# Reading an antibody interface on a bacterial ferredoxin

The target is a bacterial ferredoxin: MRVTVDFDRCASSGTCVQLVPDVFEIRDDGYLYLLNEEPDDARWDDLQEAADSCPTEAISISDG

The starting binder is an antibody Fv: VH: QVQLVESGGGLVKPGGSLRLSCVSSGFDFGDYLMSWVRQAPGGGLEWVANILGLGTLTYYVDSVKGRFTSSRDNTKNSLFLQLNSLRAEDTGIYYCTRLDQYYDNWGQGTLVTVSS VL: DVVLTQSPLSLPVILGQPASISCRSSQSVLNKYGETRLNWFQQRPGQSPRRLIYKVSNRDSGVPERFSGSGSGTDFTLEISRVEAEDVGIYYCMQKFEGPLTFGQGTKVEIK

The predicted pose of the binder on its target:
Amino acid sequence: MRVTVDFDRCASSGTCVQLVPDVFEIRDDGYLYLLNEEPDDARWDDLQEAADSCPTEAISISDG
Amino acid sequence: QVQLVESGGGLVKPGGSLRLSCVSSGFDFGDYLMSWVRQAPGGGLEWVANILGLGTLTYYVDSVKGRFTSSRDNTKNSLFLQLNSLRAEDTGIYYCTRLDQYYDNWGQGTLVTVSS
Amino acid sequence: DVVLTQSPLSLPVILGQPASISCRSSQSVLNKYGETRLNWFQQRPGQSPRRLIYKVSNRDSGVPERFSGSGSGTDFTLEISRVEAEDVGIYYCMQKFEGPLTFGQGTKVEIK
């Protein structure tokens, strides 16, 4: 799978980092960073929960 | 009608402490990273701290690490900055800000003066 | 740390004439996602700062069209096409490429 972020929409709440800290990091510049843009497909449910829990809907997940 | 209102500034001697507060309204405060920015006499701006929306992580400029602590109470729409071991170079106007990628909101600032 | 150096630091201007402010960064501020996170702020006398421009050239909502930003690499410019009396104040560039977030020294714009 592929994970993408709309950096203009991201509020940096910390929810995605809390749920999936091995994929998401918020650094001292205030931006969200992807530690892994193409996680294993076995991680689909965890990443879907992170995307669904994003308060500004900034996280997108796709098959490819 | 976003509002950010700082308070808690004042005159304090070196080595002293102050607690700054910022009360927000007009947006979903707990969703957003908030920042503290200070302005020295003469106009220079310096980022001081970021705190994530959940309050789970904070970042500081090196010159204040170990002396300043930011926190938030999302049930009260409130942001805090605890200023300890204050030095003359900490003198300035302290702004509570939403410096996210889309929004630009600043309070009016609260003046901190550190002087003998 | 990314150091931002503004030029000039003091800019007397004539109403209705153009004005230009330079900001040079000590390193590229283009991130791995292809974004150049260089912003411009205005602070009018007695007021808090207000963002004018984000990501080099994008005007914030409500910012007059006479303000424009440009640049690439390490060299960036804020332009005011026709200065108005309300444009008096201090202008700052600011980077969000990496922490710590940093501002230029400021450029004081005054009507001559």
């Amino acid at each position: 799978m592929r994970v993408t972020v709309d950096f203009d929409r991201c509020a940096s709440s910390g929810t995605c980092v809390q749920l999936v800290p091995d994929v998401f990091e918020i650094r001292d510049d205030g931006y969200l960073y992807l530690l892994n843009e193409e996680p294993d497909d076995a991680r689909w449910d965890d990443l879907q929960e992170a995307a669904d829990s994003c308060p500004t809907e900034a996280i997108s997940i796709s098959d490819g | 009608q976003v509002q950010l209102v700082e308070s808690g500034g004042g005159l304090v001697k070196p080595g002293g402490s102050l607690r700054l507060s910022c009360v927000s309204s007009g947006f979903d405060f707990g969703d957003y990273l908030m920042s503290w920015v200070r302005q020295a006499p003469g106009g220079g701006l310096e980022w001081v701290a970021n705190i994530l929306g959940l309050g789970t992580l904070t970042y500081y400029v090196d010159s204040v690490k170990g002396r300043f602590t930011s926190s938030r109470d999302n049930t009260k729409n409130s942001l805090f900055l605890q200023l300890n071991s204050l030095r003359a170079e900490d003198t300035g106007i302290y702004y509570c800000t939403r410096l996210d990628q889309y929004y630009d909101n600043w309070g009016q600032g609260t003046l901190v003066t550190v002087s003998s | 740390d990314v150091v931002l150096t503004q030029s000039p630091l003091s800019l007397p201007v004539i109403l209705g004439q153009p004005a230009s402010i330079s900001c040079r960064s000590s390193q590229s501020v283009l991130n791995k996602y292809g974004e150049t996170r260089l912003n411009w702020f205005q602070q009018r006398p007695g007021q808090s700062p207000r963002r004018l421009i984000y990501k080099v050239s994008n005007r914030d909502s409500g910012v007059p069209e006479r303000f424009s930003g440009s640049g690439s690499g390490t060299d960036f410019t804020l332009e005011i096409s026709r200065v108005e009396a309300e444009d008096v104040g201090i202008y700052y560039c600011m980077q969000k490429f990496e922490g710590p977030l940093t501002f230029g020294q400021g450029t004081k714009v005054e009507i001559k």

The site centers on the target's Phe7–Gly14 loop and the Ile26–Leu34 hairpin, whose turn carries Asp28 and Asp29. HC and LC mark the antibody's heavy and light chains, each numbered sequentially; residues without either label belong to the target. All structures and binding outcomes here are predictions, with no measurements behind them. Each mutant is built from and compared with the reference, the best design so far.

## 1. What does HC Leu33→Thr + HC Leu54→Asn do?

The pair is computed to be strongly unfavorable, and the mutant has no reliable docked structure. In the reference, HC Leu33 (CDR-H1) rests against Ser12 and Gly30 and makes a main-chain hydrogen bond with Ala11. HC Leu54 (CDR-H2) bonds similarly with Ser13 and covers Gly14. More polar side chains could keep those bonds in principle, so lost nonpolar packing is a plausible cause.

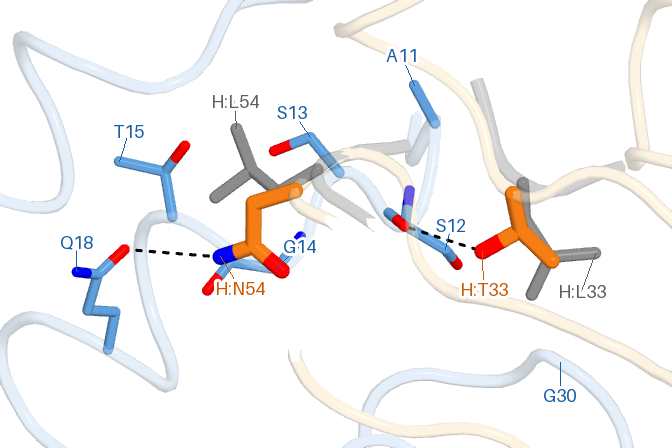
HC Leu33→Thr and HC Leu54→Asn near Ala11–Thr15 and Gly30, with old side chains gray, new ones orange and target residues blue. The close-ups each come from a single predicted structure, whose polar contacts are dashed; the description keeps to bonds found in a majority of the models.

## 2. How does LC Tyr33→Gly + LC Arg37→Phe + LC Gly99→Tyr fare?

It is computed to be highly unfavorable, leaving the placement uncertain. LC Tyr33 (CDR-L1) normally lies against Phe7 and Tyr33 and hydrogen-bonds to the Leu34 backbone; glycine can supply none of that side-chain contact. LC Arg37 touches Tyr31, and the backbone of LC Gly99 (CDR-L3) bonds to Asp28, where a new ring might crowd the turn.

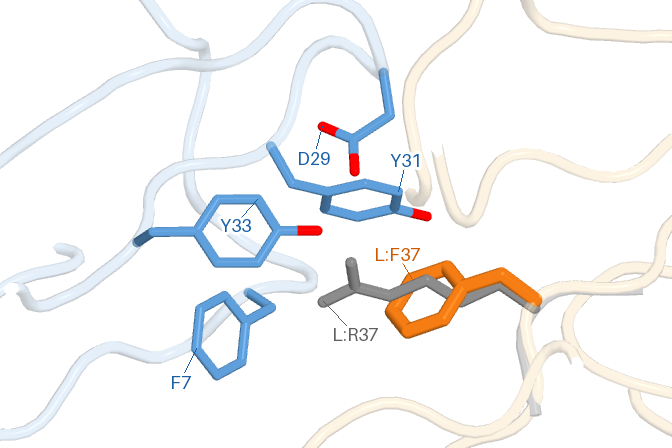
LC Arg37→Phe, overlaid on the reference pose, with Phe7, Asp29, Tyr31 and Tyr33.

## 3. What follows from HC Gly53→Asp + LC Tyr33→Asn + LC Arg37→Lys?

These changes are computed to be very unfavorable, and no dependable complex emerges. HC Gly53 makes main-chain hydrogen bonds with Ser12 and Ser13, a close approach that may leave little room for aspartate. Asparagine lacks the ring that LC Tyr33 presents to Phe7, and lysine lacks the flat guanidinium of the arginine beside Tyr31. Any of these could contribute.

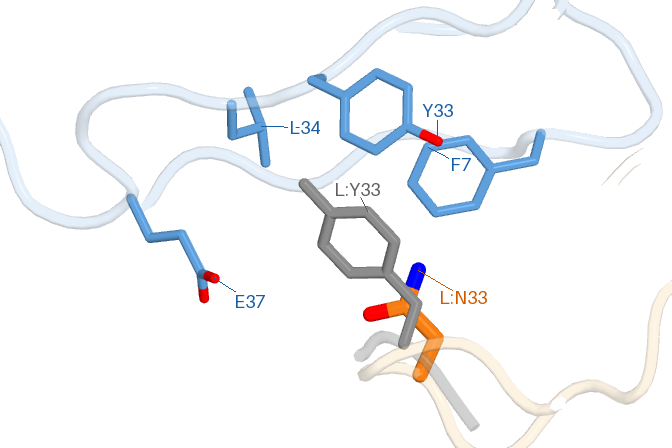
LC Tyr33→Asn, superimposed on the reference pose, with Phe7, Tyr33, Leu34 and Glu37.

## 4. What is the effect of HC Leu52→Thr + HC Gln101→Asn?

This mutant is computed to be favorable and becomes the reference. HC Thr52 keeps the leucine's contact with Ile26. In CDR-H3, HC Gln101 simply lay against Phe7, Asp8 and Tyr31, whereas asparagine hydrogen-bonds to Asp8 and Tyr31. The shorter side chain seems to position its amide better, although the two changes are not tested separately.

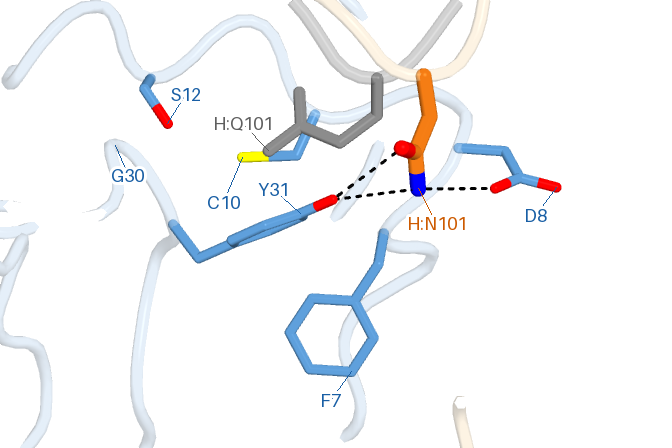
HC Gln101→Asn among Phe7, Asp8, Cys10, Ser12, Gly30 and Tyr31.

## 5. How does HC Leu54→Asp + HC Tyr102→Gly + LC Arg37→Gln compare?

The set is computed to be sharply unfavorable, with no trustworthy binding mode. HC Tyr102 only grazes Asp8, but the other changes replace the leucine over Gly14 and the arginine against Tyr31. Adding a carboxylate while removing a positive charge may also suit this acidic target poorly.

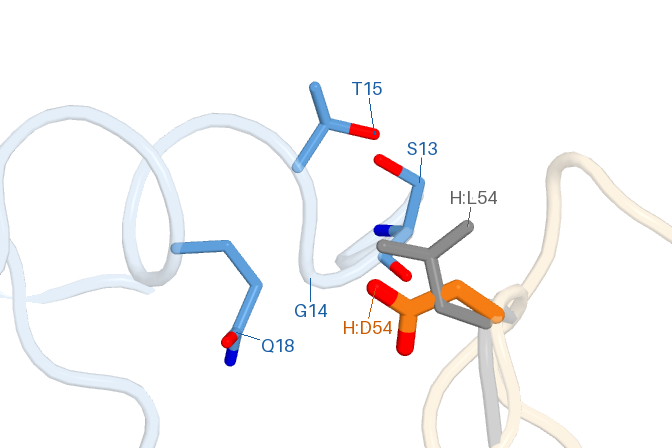
HC Leu54→Asp beside Ser13, Gly14, Thr15 and Gln18.

## 6. What happens with HC Tyr32→Phe + HC Leu33→Ala + HC Thr52→Leu?

The result is computed to be strongly unfavorable, and docking becomes uncertain. Phenylalanine retains the ring that meets Ala11, and HC Leu52 already contacted Ile26 in the starting design. Suspicion therefore falls mainly on HC Ala33, which is probably too short to cover Ser12 and Gly30.

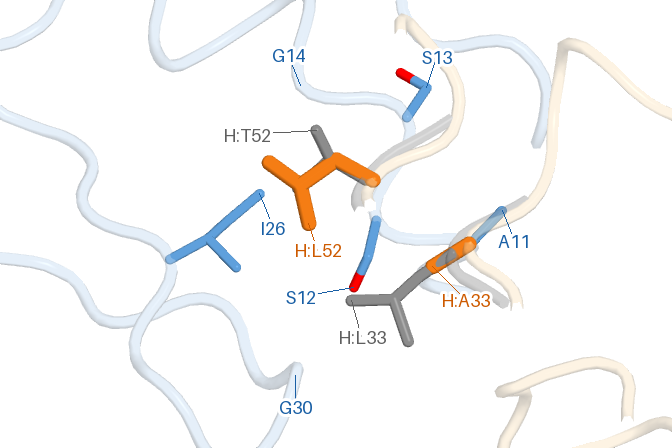
HC Leu33→Ala and HC Thr52→Leu with Ala11–Gly14, Ile26 and Gly30.

## 7. What about HC Tyr32→Phe + HC Leu33→Tyr + LC Tyr33→Ile?

This combination is computed to be highly unfavorable and yields no convincing complex. Tyrosine may be too bulky for the space HC Leu33 occupies by Ser12 and Gly30. Isoleucine keeps LC position 33 hydrophobic but offers neither a ring for Phe7 nor a hydroxyl for the Leu34 backbone. The effect of HC Phe32 cannot be separated from these.

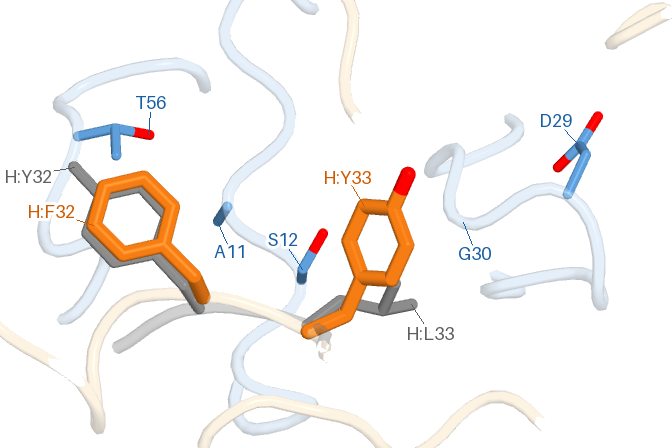
HC Leu33→Tyr and HC Tyr32→Phe near Ala11, Ser12, Asp29, Gly30 and Thr56.

## 8. Where does LC Tyr33→Arg + LC Arg37→Lys lead?

It is computed to be very unfavorable, with the antibody's position unresolved. Positive charge might seem attractive for an acidic target, but these side chains face aromatic residues: Phe7, Tyr33 and Tyr31. Glycine, asparagine, isoleucine and arginine at LC position 33 have all accompanied large predicted losses, suggesting that the tyrosine's particular fit matters, though it never changes alone.

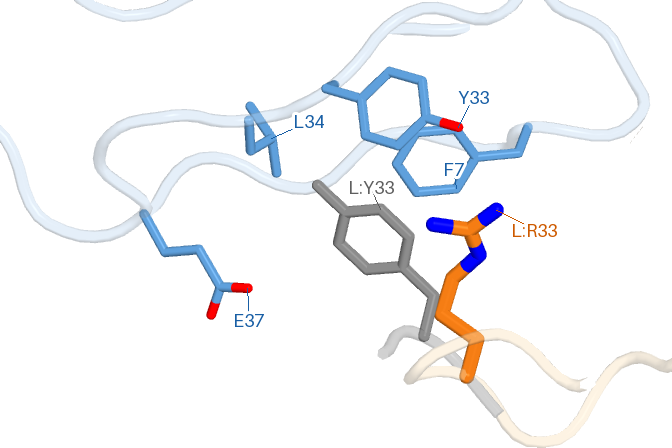
LC Tyr33→Arg with Phe7, Tyr33, Leu34 and Glu37.

## 9. What comes of HC Tyr32→Leu + HC Gly53→Ala + HC Leu54→Pro?

Together they are computed to be severely unfavorable, and no credible arrangement is found. Leucine removes the ring beside Ala11. Alanine adds bulk where HC Gly53 meets Ser12 and Ser13, while proline restricts the backbone and has no amide hydrogen to donate. The main-chain pairing between CDR-H2 and the target is a likely casualty.

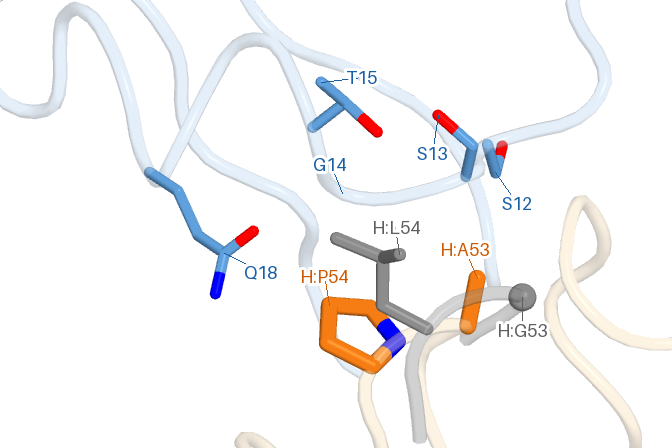
HC Leu54→Pro and HC Gly53→Ala alongside Ser12–Thr15 and Gln18.

## 10. How does HC Leu99→Phe + HC Tyr102→Leu + LC Lys32→Glu perform?

The trio is computed to be favorable, and all three changes enter the reference. HC Leu102 settles against Asp8 and Arg9, where tyrosine only brushed Asp8. LC Glu32 packs against Tyr33, which the lysine scarcely reached, and LC Arg37 gains a hydrogen bond to that same residue. HC Phe99, like the leucine before it, makes no consistent target contact. A closer fit at the edges may explain the gain.

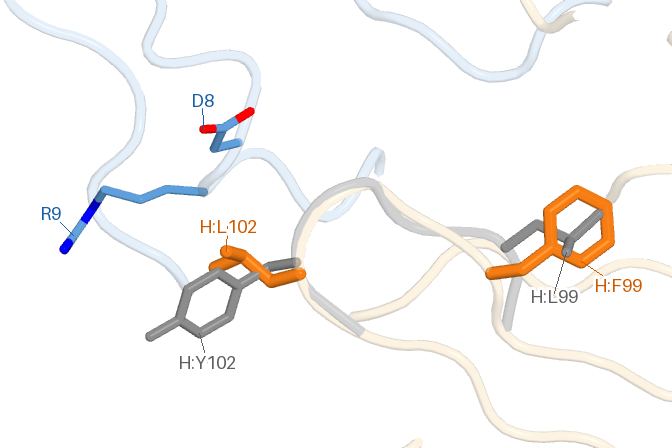
HC Tyr102→Leu and HC Leu99→Phe with Asp8 and Arg9.

## 11. What does HC Tyr32→Phe + HC Phe99→Trp + HC Asp100→Gly bring?

This mutant is computed to be favorable and takes over as the reference. HC Trp99 reaches the target where phenylalanine did not, touching Ala11, Ser12, Gly30 and Tyr31 and hydrogen-bonding to the Asp29 backbone. Its larger ring and NH donor make it the likeliest contributor.

HC Phe32 stays against Ala11, which suggests that its companions caused the losses in mutants 6 and 7. HC Gly100 gives up a marginal contact with Cys10. Elsewhere, HC Asn101 gains packing against Tyr31, and LC Arg37 loses its bond to Tyr33.

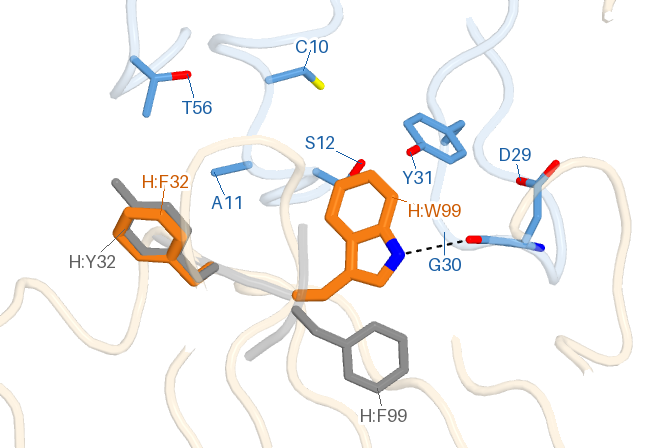
HC Phe99→Trp and HC Tyr32→Phe with Cys10–Ser12, Asp29–Tyr31 and Thr56.

## 12. What results from HC Leu33→Trp + HC Asn50→His + HC Trp99→Asn?

The outcome is computed to be strongly unfavorable, without a reliable docking geometry. HC Leu33 and HC Trp99 both cover Ser12 and Gly30, and moving the large ring to position 33 apparently does not reproduce that fit. Histidine may also disturb the hydrogen bond from HC Asn50 to the Asp28 backbone.

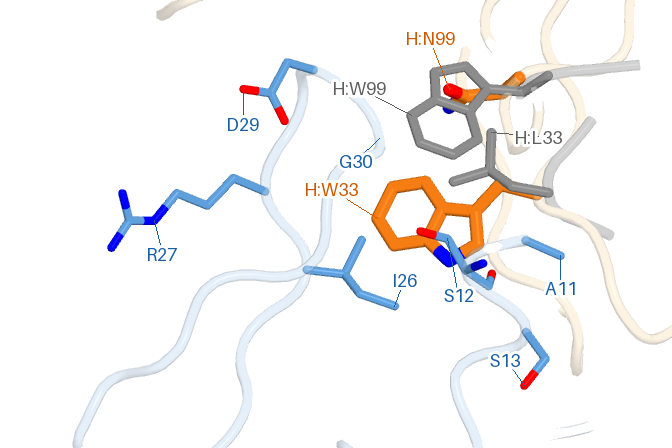
HC Leu33→Trp and HC Trp99→Asn, placed on the reference pose, with Ala11–Ser13, Ile26, Arg27, Asp29 and Gly30.

## 13. How does LC Lys96→Arg + LC Leu101→Lys turn out?

It is computed to be highly unfavorable. Arginine preserves the contact with Tyr31, but LC Lys101 loses the leucine's packing against Asp29 and forms no salt bridge in return. The LC Gly99 bond to Asp28 and the LC Glu32 contact with Tyr33 also disappear. Close packing at this turn seems to matter more than a nearby opposite charge.

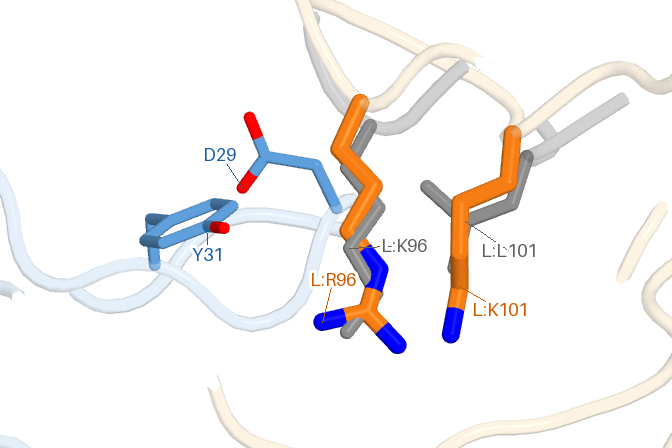
LC Lys96→Arg and LC Leu101→Lys with Asp29 and Tyr31.

## 14. What difference does LC Lys55→His + LC Lys96→Pro make?

These changes are computed to be unfavorable. LC Lys55 (CDR-L2) trades its salt bridge with Asp8 for a histidine hydrogen bond to Tyr31, while LC Pro96 still touches Tyr31. LC Arg37 gains a salt bridge with Asp29 and a bond to Tyr33, and LC Glu35 no longer sits close to the like-charged Asp8. These apparent benefits fall short, perhaps because the original salt bridge is worth more or proline strains CDR-L3.

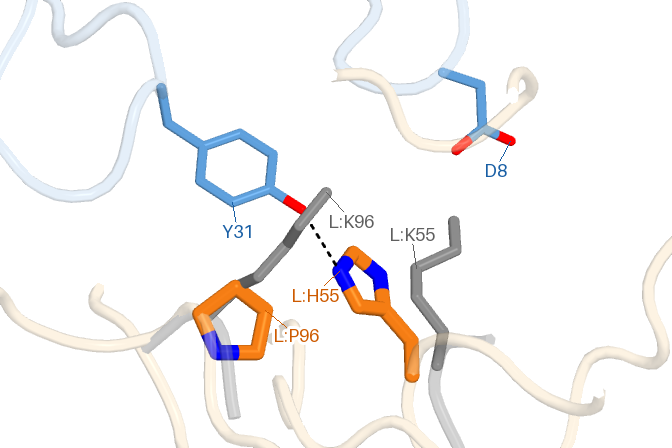
LC Lys96→Pro and LC Lys55→His near Asp8 and Tyr31.

## 15. What is predicted for HC Asp31→Val + HC Thr52→Ser + LC Glu35→Ser?

The mutant is computed to be unfavorable. Valine maintains the contact with Pro55, but HC Ser52, lacking threonine's methyl group, leaves Ile26 and only skims Ser12 and Ser13. LC Ser35 sheds the repulsion with Asp8 along with the packing against Phe7. Although HC Leu57 moves onto Ile26, HC Trp99 loses Ala11 and Ser12, and HC Asn101 packs less against Tyr31. The interface appears looser overall.

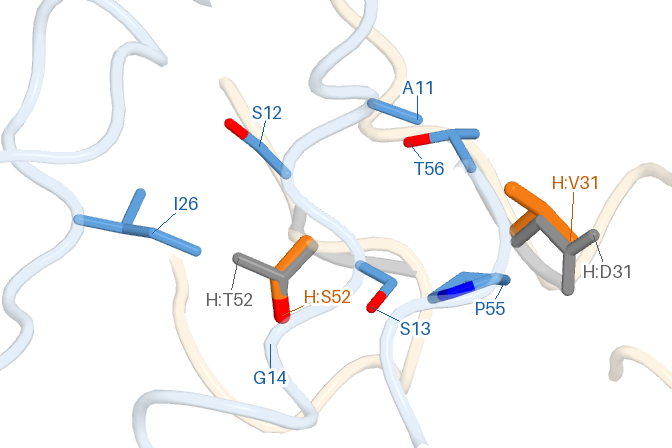
HC Asp31→Val and HC Thr52→Ser with Ala11–Gly14, Ile26, Pro55 and Thr56.

## 16. How does HC Leu57→Ile + HC Tyr59→Ser + LC Glu35→Asp rank?

It is computed to be about neutral, so the reference stays. HC Tyr59 lies along Ile26, Arg27 and Asp28 and bonds to the Ile26 backbone; serine retains only the Asp28 contact. LC Asp35 hardly reaches Phe7, and the LC Gly99 bond and some HC Trp99 and HC Asn101 packing are lost. These losses may be offset by firmer contact between HC Ile57 and Val17, HC Leu102 meeting Arg9, and LC Arg37 bonding to Tyr33.

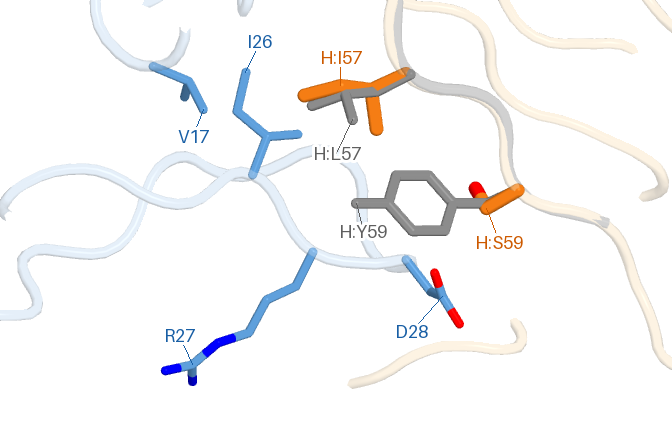
HC Tyr59→Ser and HC Leu57→Ile beside Val17 and Ile26–Asp28.

## 17. What does HC Leu33→Arg + HC Trp99→Leu + HC Asn101→Gly do?

The set is computed to be very unfavorable, and the complex is no longer well defined. Arginine puts a long, charged side chain into the snug spot by Ser12 and Gly30. Leucine at HC position 99 made no stable contact earlier, and glycine removes the amide of HC Asn101, which in the reference bonds to Asp8, Tyr31 and the Phe7 backbone. All three could weaken the center of the interface.

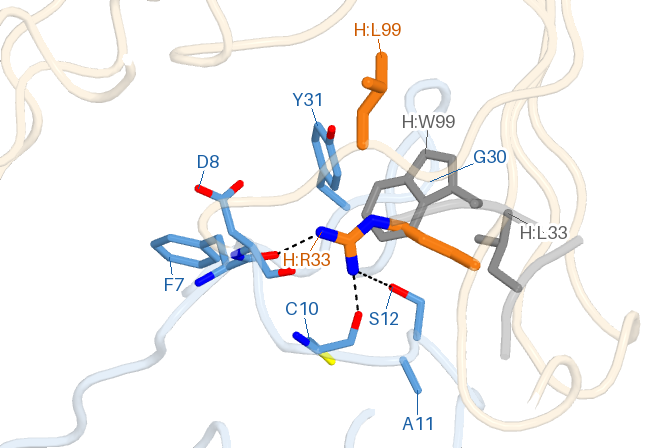
HC Leu33→Arg and HC Trp99→Leu with Phe7, Asp8, Cys10–Ser12, Gly30 and Tyr31.

## 18. What happens with HC Tyr59→Gly + HC Asn101→His?

This pair is computed to be unfavorable. HC Gly59 abandons Ile26 and Arg27 and barely reaches Asp28, and the LC Gly99 bond to Asp28 goes too. HC His101 fits against Phe7, Asp8 and Tyr31 but hydrogen-bonds only to Tyr31. Since mutant 16 loses HC Tyr59 at no net cost, the missing asparagine bonds may matter more, though that mutant has possible compensations.

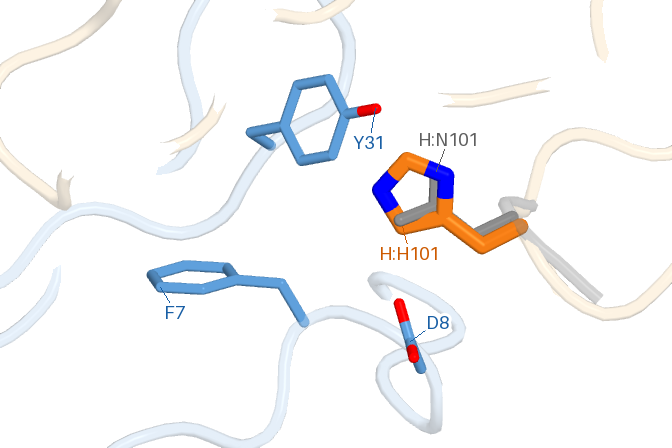
HC Asn101→His with Phe7, Asp8 and Tyr31.

## What this target wants from a binder

The best design is mutant 11, which includes the changes from mutants 4 and 10. It has a confidently modelled interface and is computed to be far more favorable than the start.

Its sequence is: VH: QVQLVESGGGLVKPGGSLRLSCVSSGFDFGDFLMSWVRQAPGGGLEWVANITGLGTLTYYVDSVKGRFTSSRDNTKNSLFLQLNSLRAEDTGIYYCTRWGNLYDNWGQGTLVTVSS VL: DVVLTQSPLSLPVILGQPASISCRSSQSVLNEYGETRLNWFQQRPGQSPRRLIYKVSNRDSGVPERFSGSGSGTDFTLEISRVEAEDVGIYYCMQKFEGPLTFGQGTKVEIK

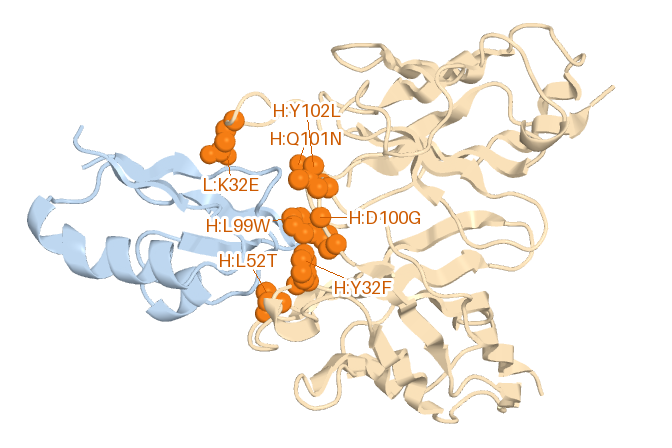
The final complex, with the target pale blue, the binder pale orange and side chains that differ from the start as orange spheres.

Because changes always come in groups, preferences at single positions are inferences. At the center, the predictions favor HC Leu33 and HC Trp99 covering Ser12 and Gly30, with the short amide of HC Asn101 linking Asp8 and Tyr31. They favor HC Gly53 and HC Leu54 for main-chain pairing with Ser12 and Ser13, a ring at HC position 32 beside Ala11, and HC Thr52 against Ile26.

Around that core, they favor LC Tyr33 on Phe7 and Tyr33, LC Arg37 on Tyr31, and LC Lys55 paired with Asp8. HC Asn50, LC Gly99 and LC Leu101 hold the Asp28–Asp29 turn, and HC Leu102 and LC Glu32 add contact at the edges. HC positions 57 and 59 appear more negotiable.

The predictions disfavor resizing HC Leu33, crowding the CDR-H2 backbone, stripping the ring from LC Tyr33, and replacing well-packed side chains with positive ones merely because the target is acidic.